The minibinder covered a broad face of the target where helices, strands and loops met. The patch was rich in tyrosines and acidic residues, with a few basic residues and an exposed strand edge among them. The target was a DUF4265 domain-containing protein from Xanthomonas. Every structure and every binding outcome described here was computed, and none was measured.

Target sequence: MTVKYAVVKVSFVCENGQIERMSGISLGEMSYKLDNSPFYFYGISFGDTFKVCENGGDLVFDGVIARSGHSTYRVRIPAGKGYDFFLEHWGSLQDLGCTYEGSDVGPQRLYAIDVPPNADIYRVYELLEQGEKSDVWVFEEGHYFSSD

Starting binder sequence: RRRFDERRRLRQIERRIEEFERQLRWFRAQLRGNPGAPVVYVAGGGGDDDDRRRRDDREREIELPDMNEAERAAMERRMMEQYEELLREYRRLR

Modelled complex:
């Protein structure tokens, strides 16, 4: 299918006034699928469908329409550690199907962890906790998907 | 699952409070005259560099928008309201 899909940047206004500009894949009629795992914005995950409004020529996030089943966590590694340290320790999350965004050029040693819907999120959470207890990282939840 | 959800909620509130405090310090520091250039992050997640377009499409900017005095005051009020709500929820669960 050669259906038109345009990747656009959408502004997500964070609690502290920062704007996190992330990629959305157009689904038509001002709806988009999120193509990033957020670093700072809460309440939405990779693959979720959302709507936007226009503001001064920018597209601005205006609410979630549908959930993909993905969840989002973030880890911050200790001061004095780098990207190699993250890579050394995240492998067990990768084995569960997680992916990450982040690199060695980020100023805050922050990595966004995507948890796909078929991953064992209870085990993922346990691994995140174990890393924190072992001083490998601190972690926080960006968005937890519950299937109800 | 019920125990998991309760543990998760309490822990998340604790982390939100800590992160809020860090973000508030950052917000105030940026307003004290730092240049407002956006910070661009590149998505990572593998060693395969065959698709540069997908990488460019996944790049991310973090910026603080231009705000007049009234907008800044409103933003700080909203942040403080969120902080107080988090503290109330934390006290209730503890």
């Amino acid at each position: 299918m050669t259906v038109k899909y345009a990747v656009v940047k959408v502004s997500f206004v964070c609690e502290n006034g920062q704007i996190e500009r992330m990629s959305g894949i157009s689904l038509g009629e001002m709806s988009y699928k999120l193509d990033n795992s957020p670093f700072y914005f809460y309440g939405i995950s990779f693959g979720d469908t959302f709507k936007v409004c226009e503001n001064g020529g920018d597209l601005v996030f205006d609410g979630v329409i549908a959930r993909s089943g993905h969840s989002t966590y973030r880890v911050r590694i200790p001061a004095g550690k780098g990207y190699d340290f993250f890579l050394e320790h995240w492998g067990s999350l990768q084995d569960l199907g997680c992916t990450y965004e982040g690199s060695d050029v980020g100023p805050q040693r922050l990595y966004a962890i995507d948890v796909p819907p078929n991953a064992d999120i209870y085990r993922v959470y346990e691994l995140l906790e174990q890393g924190e207890k072992s001083d490998v990282w601190v972690f926080e939840e960006g968005h937890y998907f519950s299937s109800d | 699952r019920r125990r998991f959800d309760e543990r998760r909620r309490l822990r998340q509130i604790e982390r939100r409070i800590e992160e809020f405090e860090r973000q508030l310090r950052w917000f105030r520091a940026q307003l004290r005259g730092n240049p407002g250039a956006p910070v661009v992050y590149v998505a990572g997640g593998g060693g395969d560099d065959d698709d540069r377009r997908r990488r460019d499409d996944r790049e991310r900017e973090i910026e603080l928008p231009d705000m007049n005095e009234a907008e800044r005051a409103a933003m700080e009020r909203r942040m403080m309201e969120q902080y107080e709500e988090l503290l109330r929820e934390y006290r209730r669960l503890r």

The binder's long first helix ran across target tyrosines Y122, Y125 and Y144. Its arginines paired with target acids: R7 with E129, R8 with E141, R11 and R15 with E132, and R16 with E15. The binder's short strand, E61 to E63, lined up beside target residues R21 and I19, backbone to backbone. A loop around binder residue 43 approached target residue E101, and the third helix rested near target residues E15, N16 and G17.

Each mutant below was built on the working design, the best version so far. When swaps were made together, their separate effects could not be told apart.

## Mutant 1: L64F and Q82R

With L64F and Q82R together, the binder was more likely to bind, by the model, and both swaps were carried forward. Binder L64, in a loop, had packed on target residues G17 and Q18; F64 packed on N16 and Q18 instead. On the third helix, Q82 and its replacement R82 both lay against target residue E15. A positive charge beside that acid probably suited the site better than a neutral amide, though the larger aromatic ring at 64 may have helped as well.

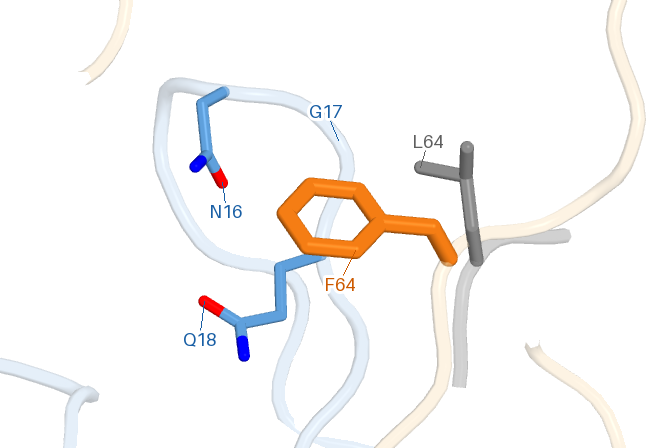
L64F beside target residues N16, G17 and Q18, with the old side chain in gray, the new one in orange and the target's residues in blue. Only one of the repeated predictions is pictured each time, with dashes for its possible hydrogen bonds; only those that persist from model to model count as bonds in the text.

## Mutant 2: D5W and R82L

D5W and R82L together brought a predicted loss, so the working design kept D5 and R82. Near the start of the first helix, binder D5 had only grazed target residue Y144, and W5 found no lasting contact. L82 still packed on target residue E15, as R82 had. Leucine carries no charge, however, so it probably answered that acid less well.

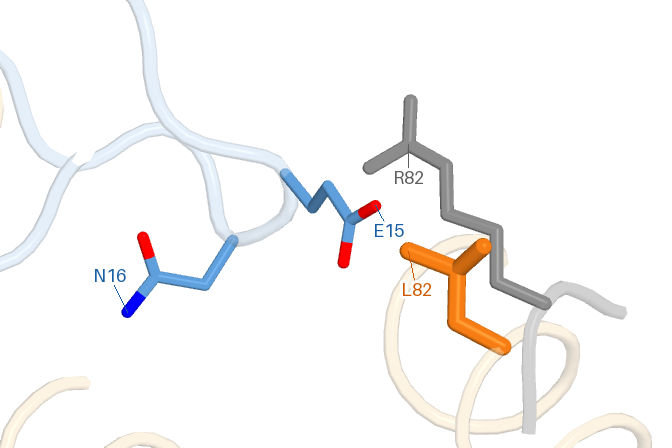
R82L beside target residues E15 and N16.

## Mutant 3: G46N and D57E

G46N and D57E left computed binding about level, and neither was kept. Binder G46, in a loop, had brushed target residue Y100; N46 brushed Q94, C98 and T99 instead. In the second helix, the backbone of D57 had hydrogen-bonded to target residue S23, and E57 made no steady contact. Both residues are acidic, so the charge did not change. The contacts do not show why losing that bond cost so little.

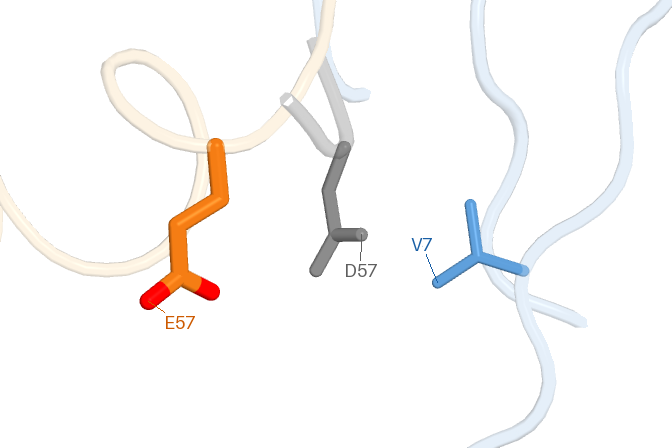
D57E near target residue V7.

## Mutant 4: W26M and A43I

For W26M plus A43I, the modelled interaction got stronger, and both swaps joined the working design. Binder W26, on the first helix, had held no steady contact there, and M26 only brushed target residues N16 and Q18. The loop changed more. A43 had packed on target residue E101, whereas I43 packed on Y83 and G102 and paired with G102 backbone to backbone. Isoleucine's larger greasy side chain probably suited the tyrosine better than alanine's small one, but the pair was not tested apart.

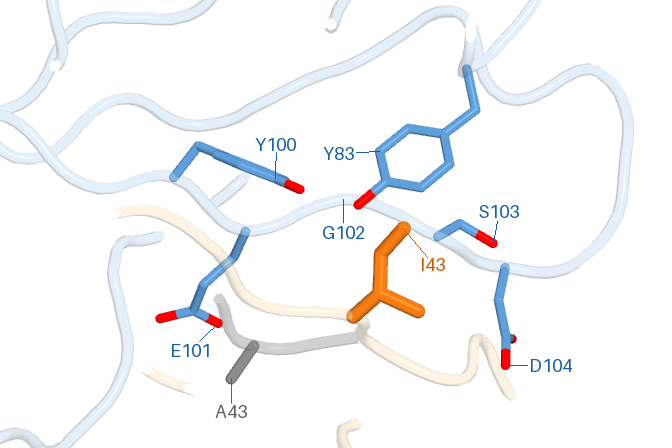
A43I among target residues Y83, Y100, E101, G102, S103 and D104.

## Mutant 5: E63Y and R82H

Computed binding barely moved with E63Y and R82H, and the working design stayed as it was. On the binder's strand, residue 63 kept its backbone pairing with target residue I19, and the tyrosine also packed on it. On the third helix, R82 had formed a salt bridge with target residue E15; H82 packed there too and made a hydrogen bond instead. Histidine's polar ring probably made up for some of the lost charge pairing.

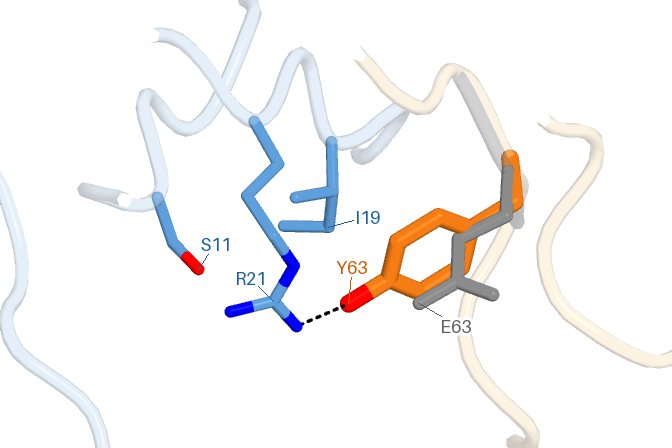
E63Y beside target residues S11, I19 and R21.

## Mutant 6: E63Q

E63Q, made alone, was about as likely to bind as the working design, by the model, and was not carried forward. Both E63 and Q63 paired with target residue I19 through the backbone. That bond does not depend on the side chain, which probably explains why trading a charged group for a neutral one of similar size mattered so little.

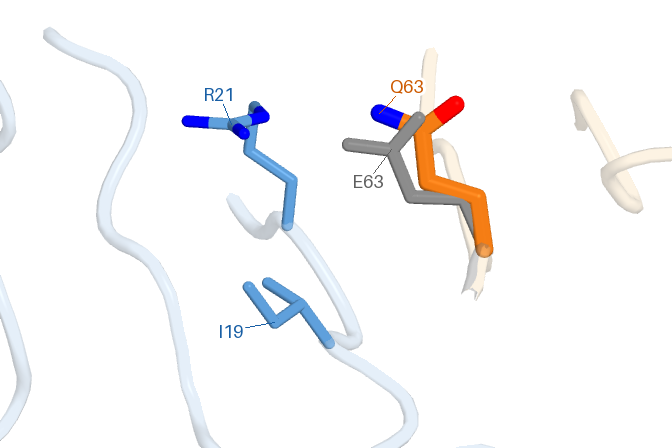
E63Q beside target residues I19 and R21.

## Mutant 7: R22Y and Y41S

R22Y and Y41S made no real difference to predicted binding, so R22 and Y41 remained. On the first helix, binder R22 had sat near target residue R76, two like charges close together; Y22 removed that clash but gained no steady contact. In the loop, Y41 had packed on target residue D104 and paired with it backbone to backbone, while S41 only brushed G102. Relief at one site may have offset loss at the other, but the paired test cannot confirm it.

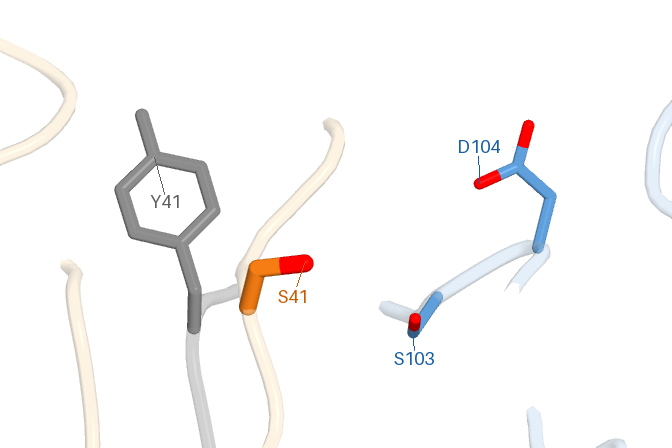
Y41S near target residues S103 and D104.

## Mutant 8: R15K

R15K, made alone, brought a predicted gain, and K15 entered the working design. On the first helix, both R15 and K15 formed a salt bridge with target residue E132 and hydrogen-bonded to the backbone of F139. The lysine also packed on F139. Elsewhere on the same helix, binder D5 gained a hydrogen bond to target residue Y144, and Q12 gained one to Y125. Since both side chains are positive, charge alone cannot explain the gain; the extra contacts probably contributed.

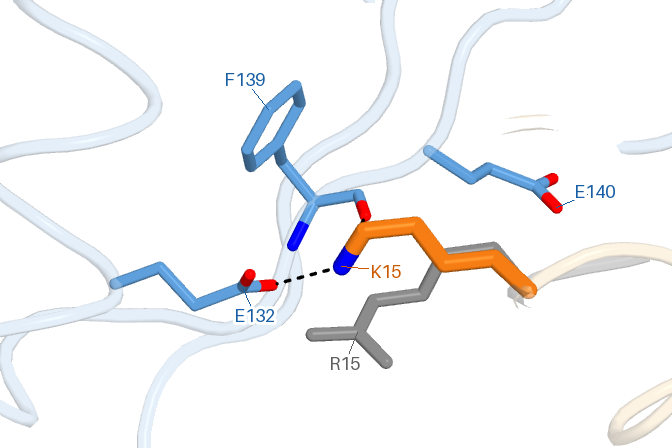
R15K beside target residues E132, F139 and E140.

## Mutant 9: I62L

With I62L, made alone, computed binding went down, and I62 was retained. On the binder's strand, isoleucine and leucine packed on the same target residues: Q18, E20 and Y40. The two are equally greasy and equal in size, so the listed contacts do not explain the loss. The hydrogen bond between binder D5 and target residue Y144 also disappeared, but that was far from the swap.

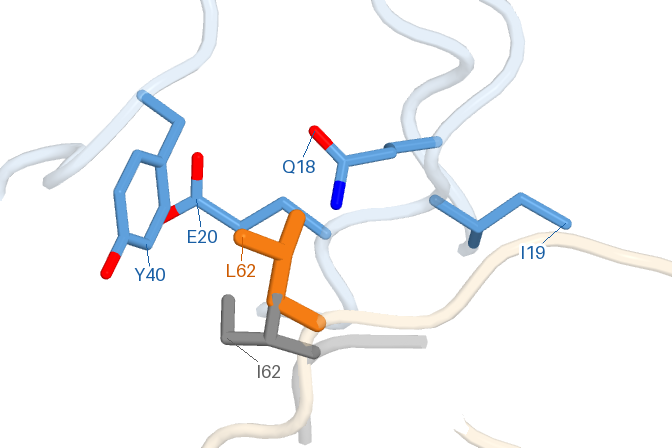
I62L among target residues Q18, I19, E20 and Y40.

## Mutant 10: G44L and G45S

G44L and G45S together left the modelled interaction essentially unchanged, and both glycines stayed. In the binder's loop, G44 had merely brushed target residue Q94. L44 reached much further, packing on Y83, G102 and D104 and pairing with G102 backbone to backbone. S45 only grazed Y83 and Y100, much as G45 had grazed T99. Why the new contacts at 44 brought no predicted gain is not clear from the contacts.

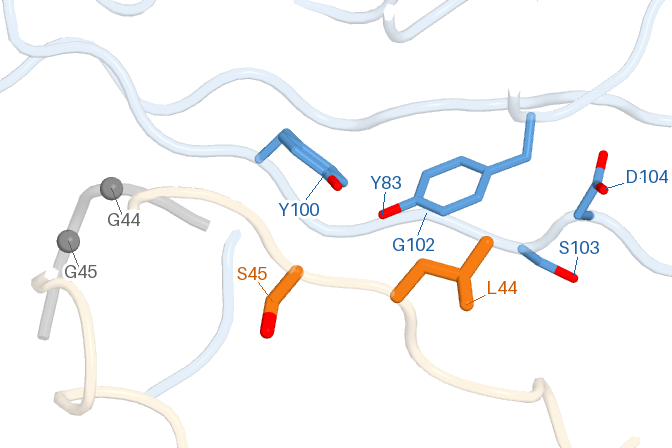
G44L and G45S near target residues Y83, Y100, G102, S103 and D104, with the old binder laid onto the new pose.

## Mutant 11: D57R

D57R, made alone, bound about as well as the working design in the prediction, and D57 was kept. In the second helix, the backbone of residue 57 hydrogen-bonded to target residues K9 and S23 before and after the swap. R57 added packing on V7 and a salt bridge with D35. But neighboring binder residue R58 lost its own salt bridge with D35, so the new charge pair probably replaced an old one rather than adding to it.

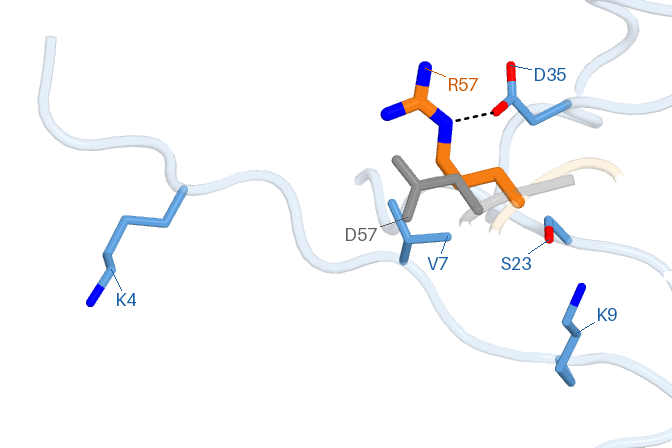
D57R among target residues K4, V7, K9, S23 and D35.

## Mutant 12: I62F and M75Q

I62F and M75Q gave no clear change in computed binding, and neither was adopted. On the strand, I62 had packed on target residues Q18, E20 and Y40; F62 let go of Q18 and packed on F39, E20 and Y40. On the third helix, M75 had packed on N16 and G17, while Q75 kept N16 and hydrogen-bonded to the backbone of E15. Phenylalanine probably fitted acceptably beside those target aromatics, though its partner swap could have masked a small effect.

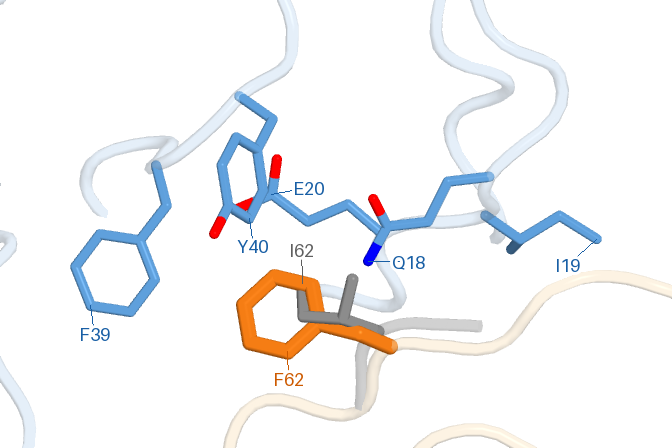
I62F among target residues Q18, I19, E20, F39 and Y40.

## Mutant 13: R16N and E63L

R16N and E63L together brought a large predicted loss, and the working design kept R16 and E63. On the first helix, R16 had formed a salt bridge with target residue E15 and packed on Y42. N16 of the binder only brushed Y42. On the strand, L63 kept the backbone pairing with target residue I19 and packed on it as well. Losing the positive charge at 16 probably did much of the harm, since E63Q alone had changed little, but leucine at 63 was never tested by itself.

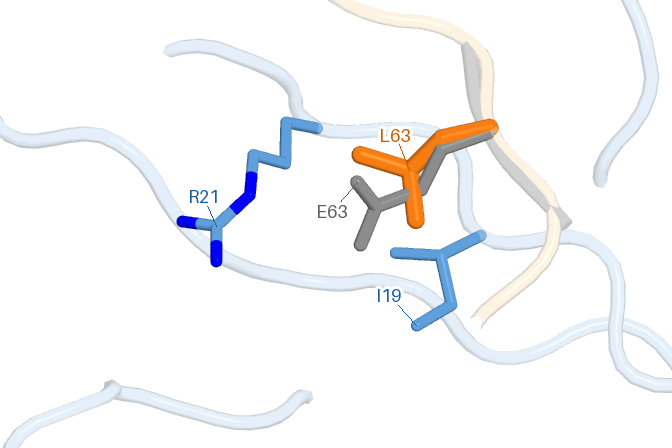
E63L beside target residues I19 and R21.

## Mutant 14: D56S and R82D

With D56S and R82D, the mutant was far less likely to bind, by the model, and both swaps were dropped. In the second helix, D56 and S56 alike only grazed target residue K9. On the third helix, R82 had held a salt bridge with target residue E15, and D82 made no steady contact. Putting an acid near an acid was probably the main fault, although the pair leaves some doubt.

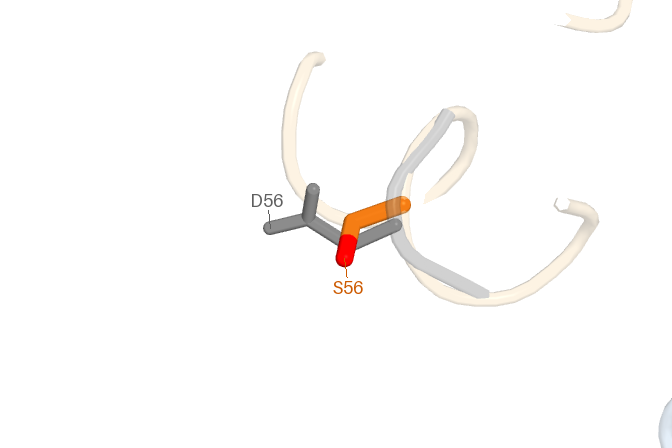
D56S, with no target residue close enough to be drawn.

## Mutant 15: K15R and D56L

K15R and D56L together weakened the modelled interaction, so K15 and D56 stayed. R15 kept the salt bridge with target residue E132 but lost K15's contacts with F139, and binder Q12 lost its contacts with target residue Y125. L56 gave up the slight touch on K9. The loss fits the earlier gain from R15K, so the return to arginine was probably part of it, though D56L may have added to it.

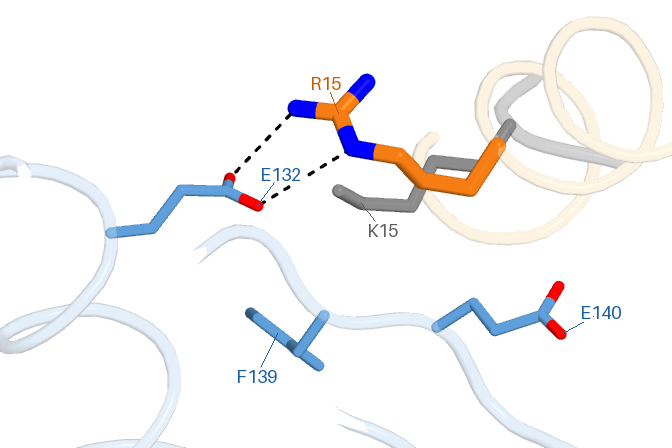
K15R beside target residues E132, F139 and E140.

## The best design

The overall best was the working design as it stood after R15K. It differed from the start by L64F, Q82R, W26M, A43I and K15 in place of R15, and its computed binding was far better than the starting binder's.

Final binder sequence: RRRFDERRRLRQIEKRIEEFERQLRMFRAQLRGNPGAPVVYVIGGGGDDDDRRRRDDREREIEFPDMNEAERAAMERRMMERYEELLREYRRLR

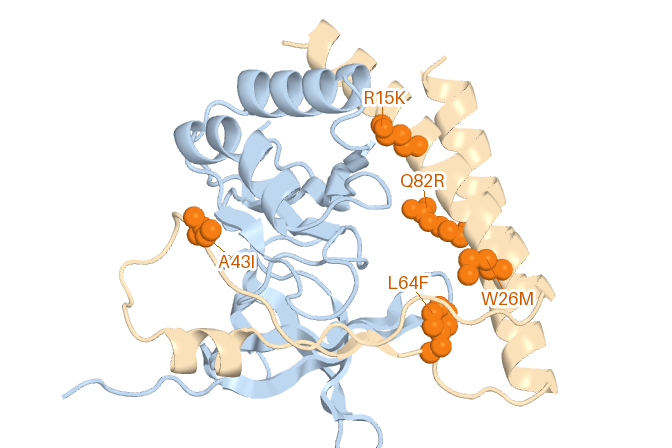
The whole final complex, with the target in pale blue, the binder in pale orange and the side chains that differ from the start as orange spheres.

## What this target wants from a binder

The predictions favored positive side chains facing the target's acids. Near E15, arginine at binder position 82 was the best choice seen: leucine and aspartate each appeared in a weaker pair, while histidine held level in its pair. R16 probably served the same acid. Facing E132 and F139, lysine at 15 was preferred to arginine, most clearly when tested alone. R7 and R8 met E129 and E141 in the same way, but were never varied.

Greasy side chains suited the sites between the charges. Isoleucine at 62 was predicted to beat leucine, and phenylalanine was tolerated in a pair. Phenylalanine at 64 and isoleucine at 43 each came with a predicted gain, but always alongside another swap.

Some positions were forgiving. At 63, where the backbone did the pairing, glutamine changed little alone and tyrosine little in a pair; leucine remains in doubt. At 57, arginine was neutral alone. The role of D56 is unresolved, because both of its swaps came with a harmful-looking partner.

What the predictions favor avoiding is an acid facing E15, the loss of positive charge at 16 or 82, and the assumption that more contacts mean stronger binding: leucine at 44 gained several, with no predicted benefit.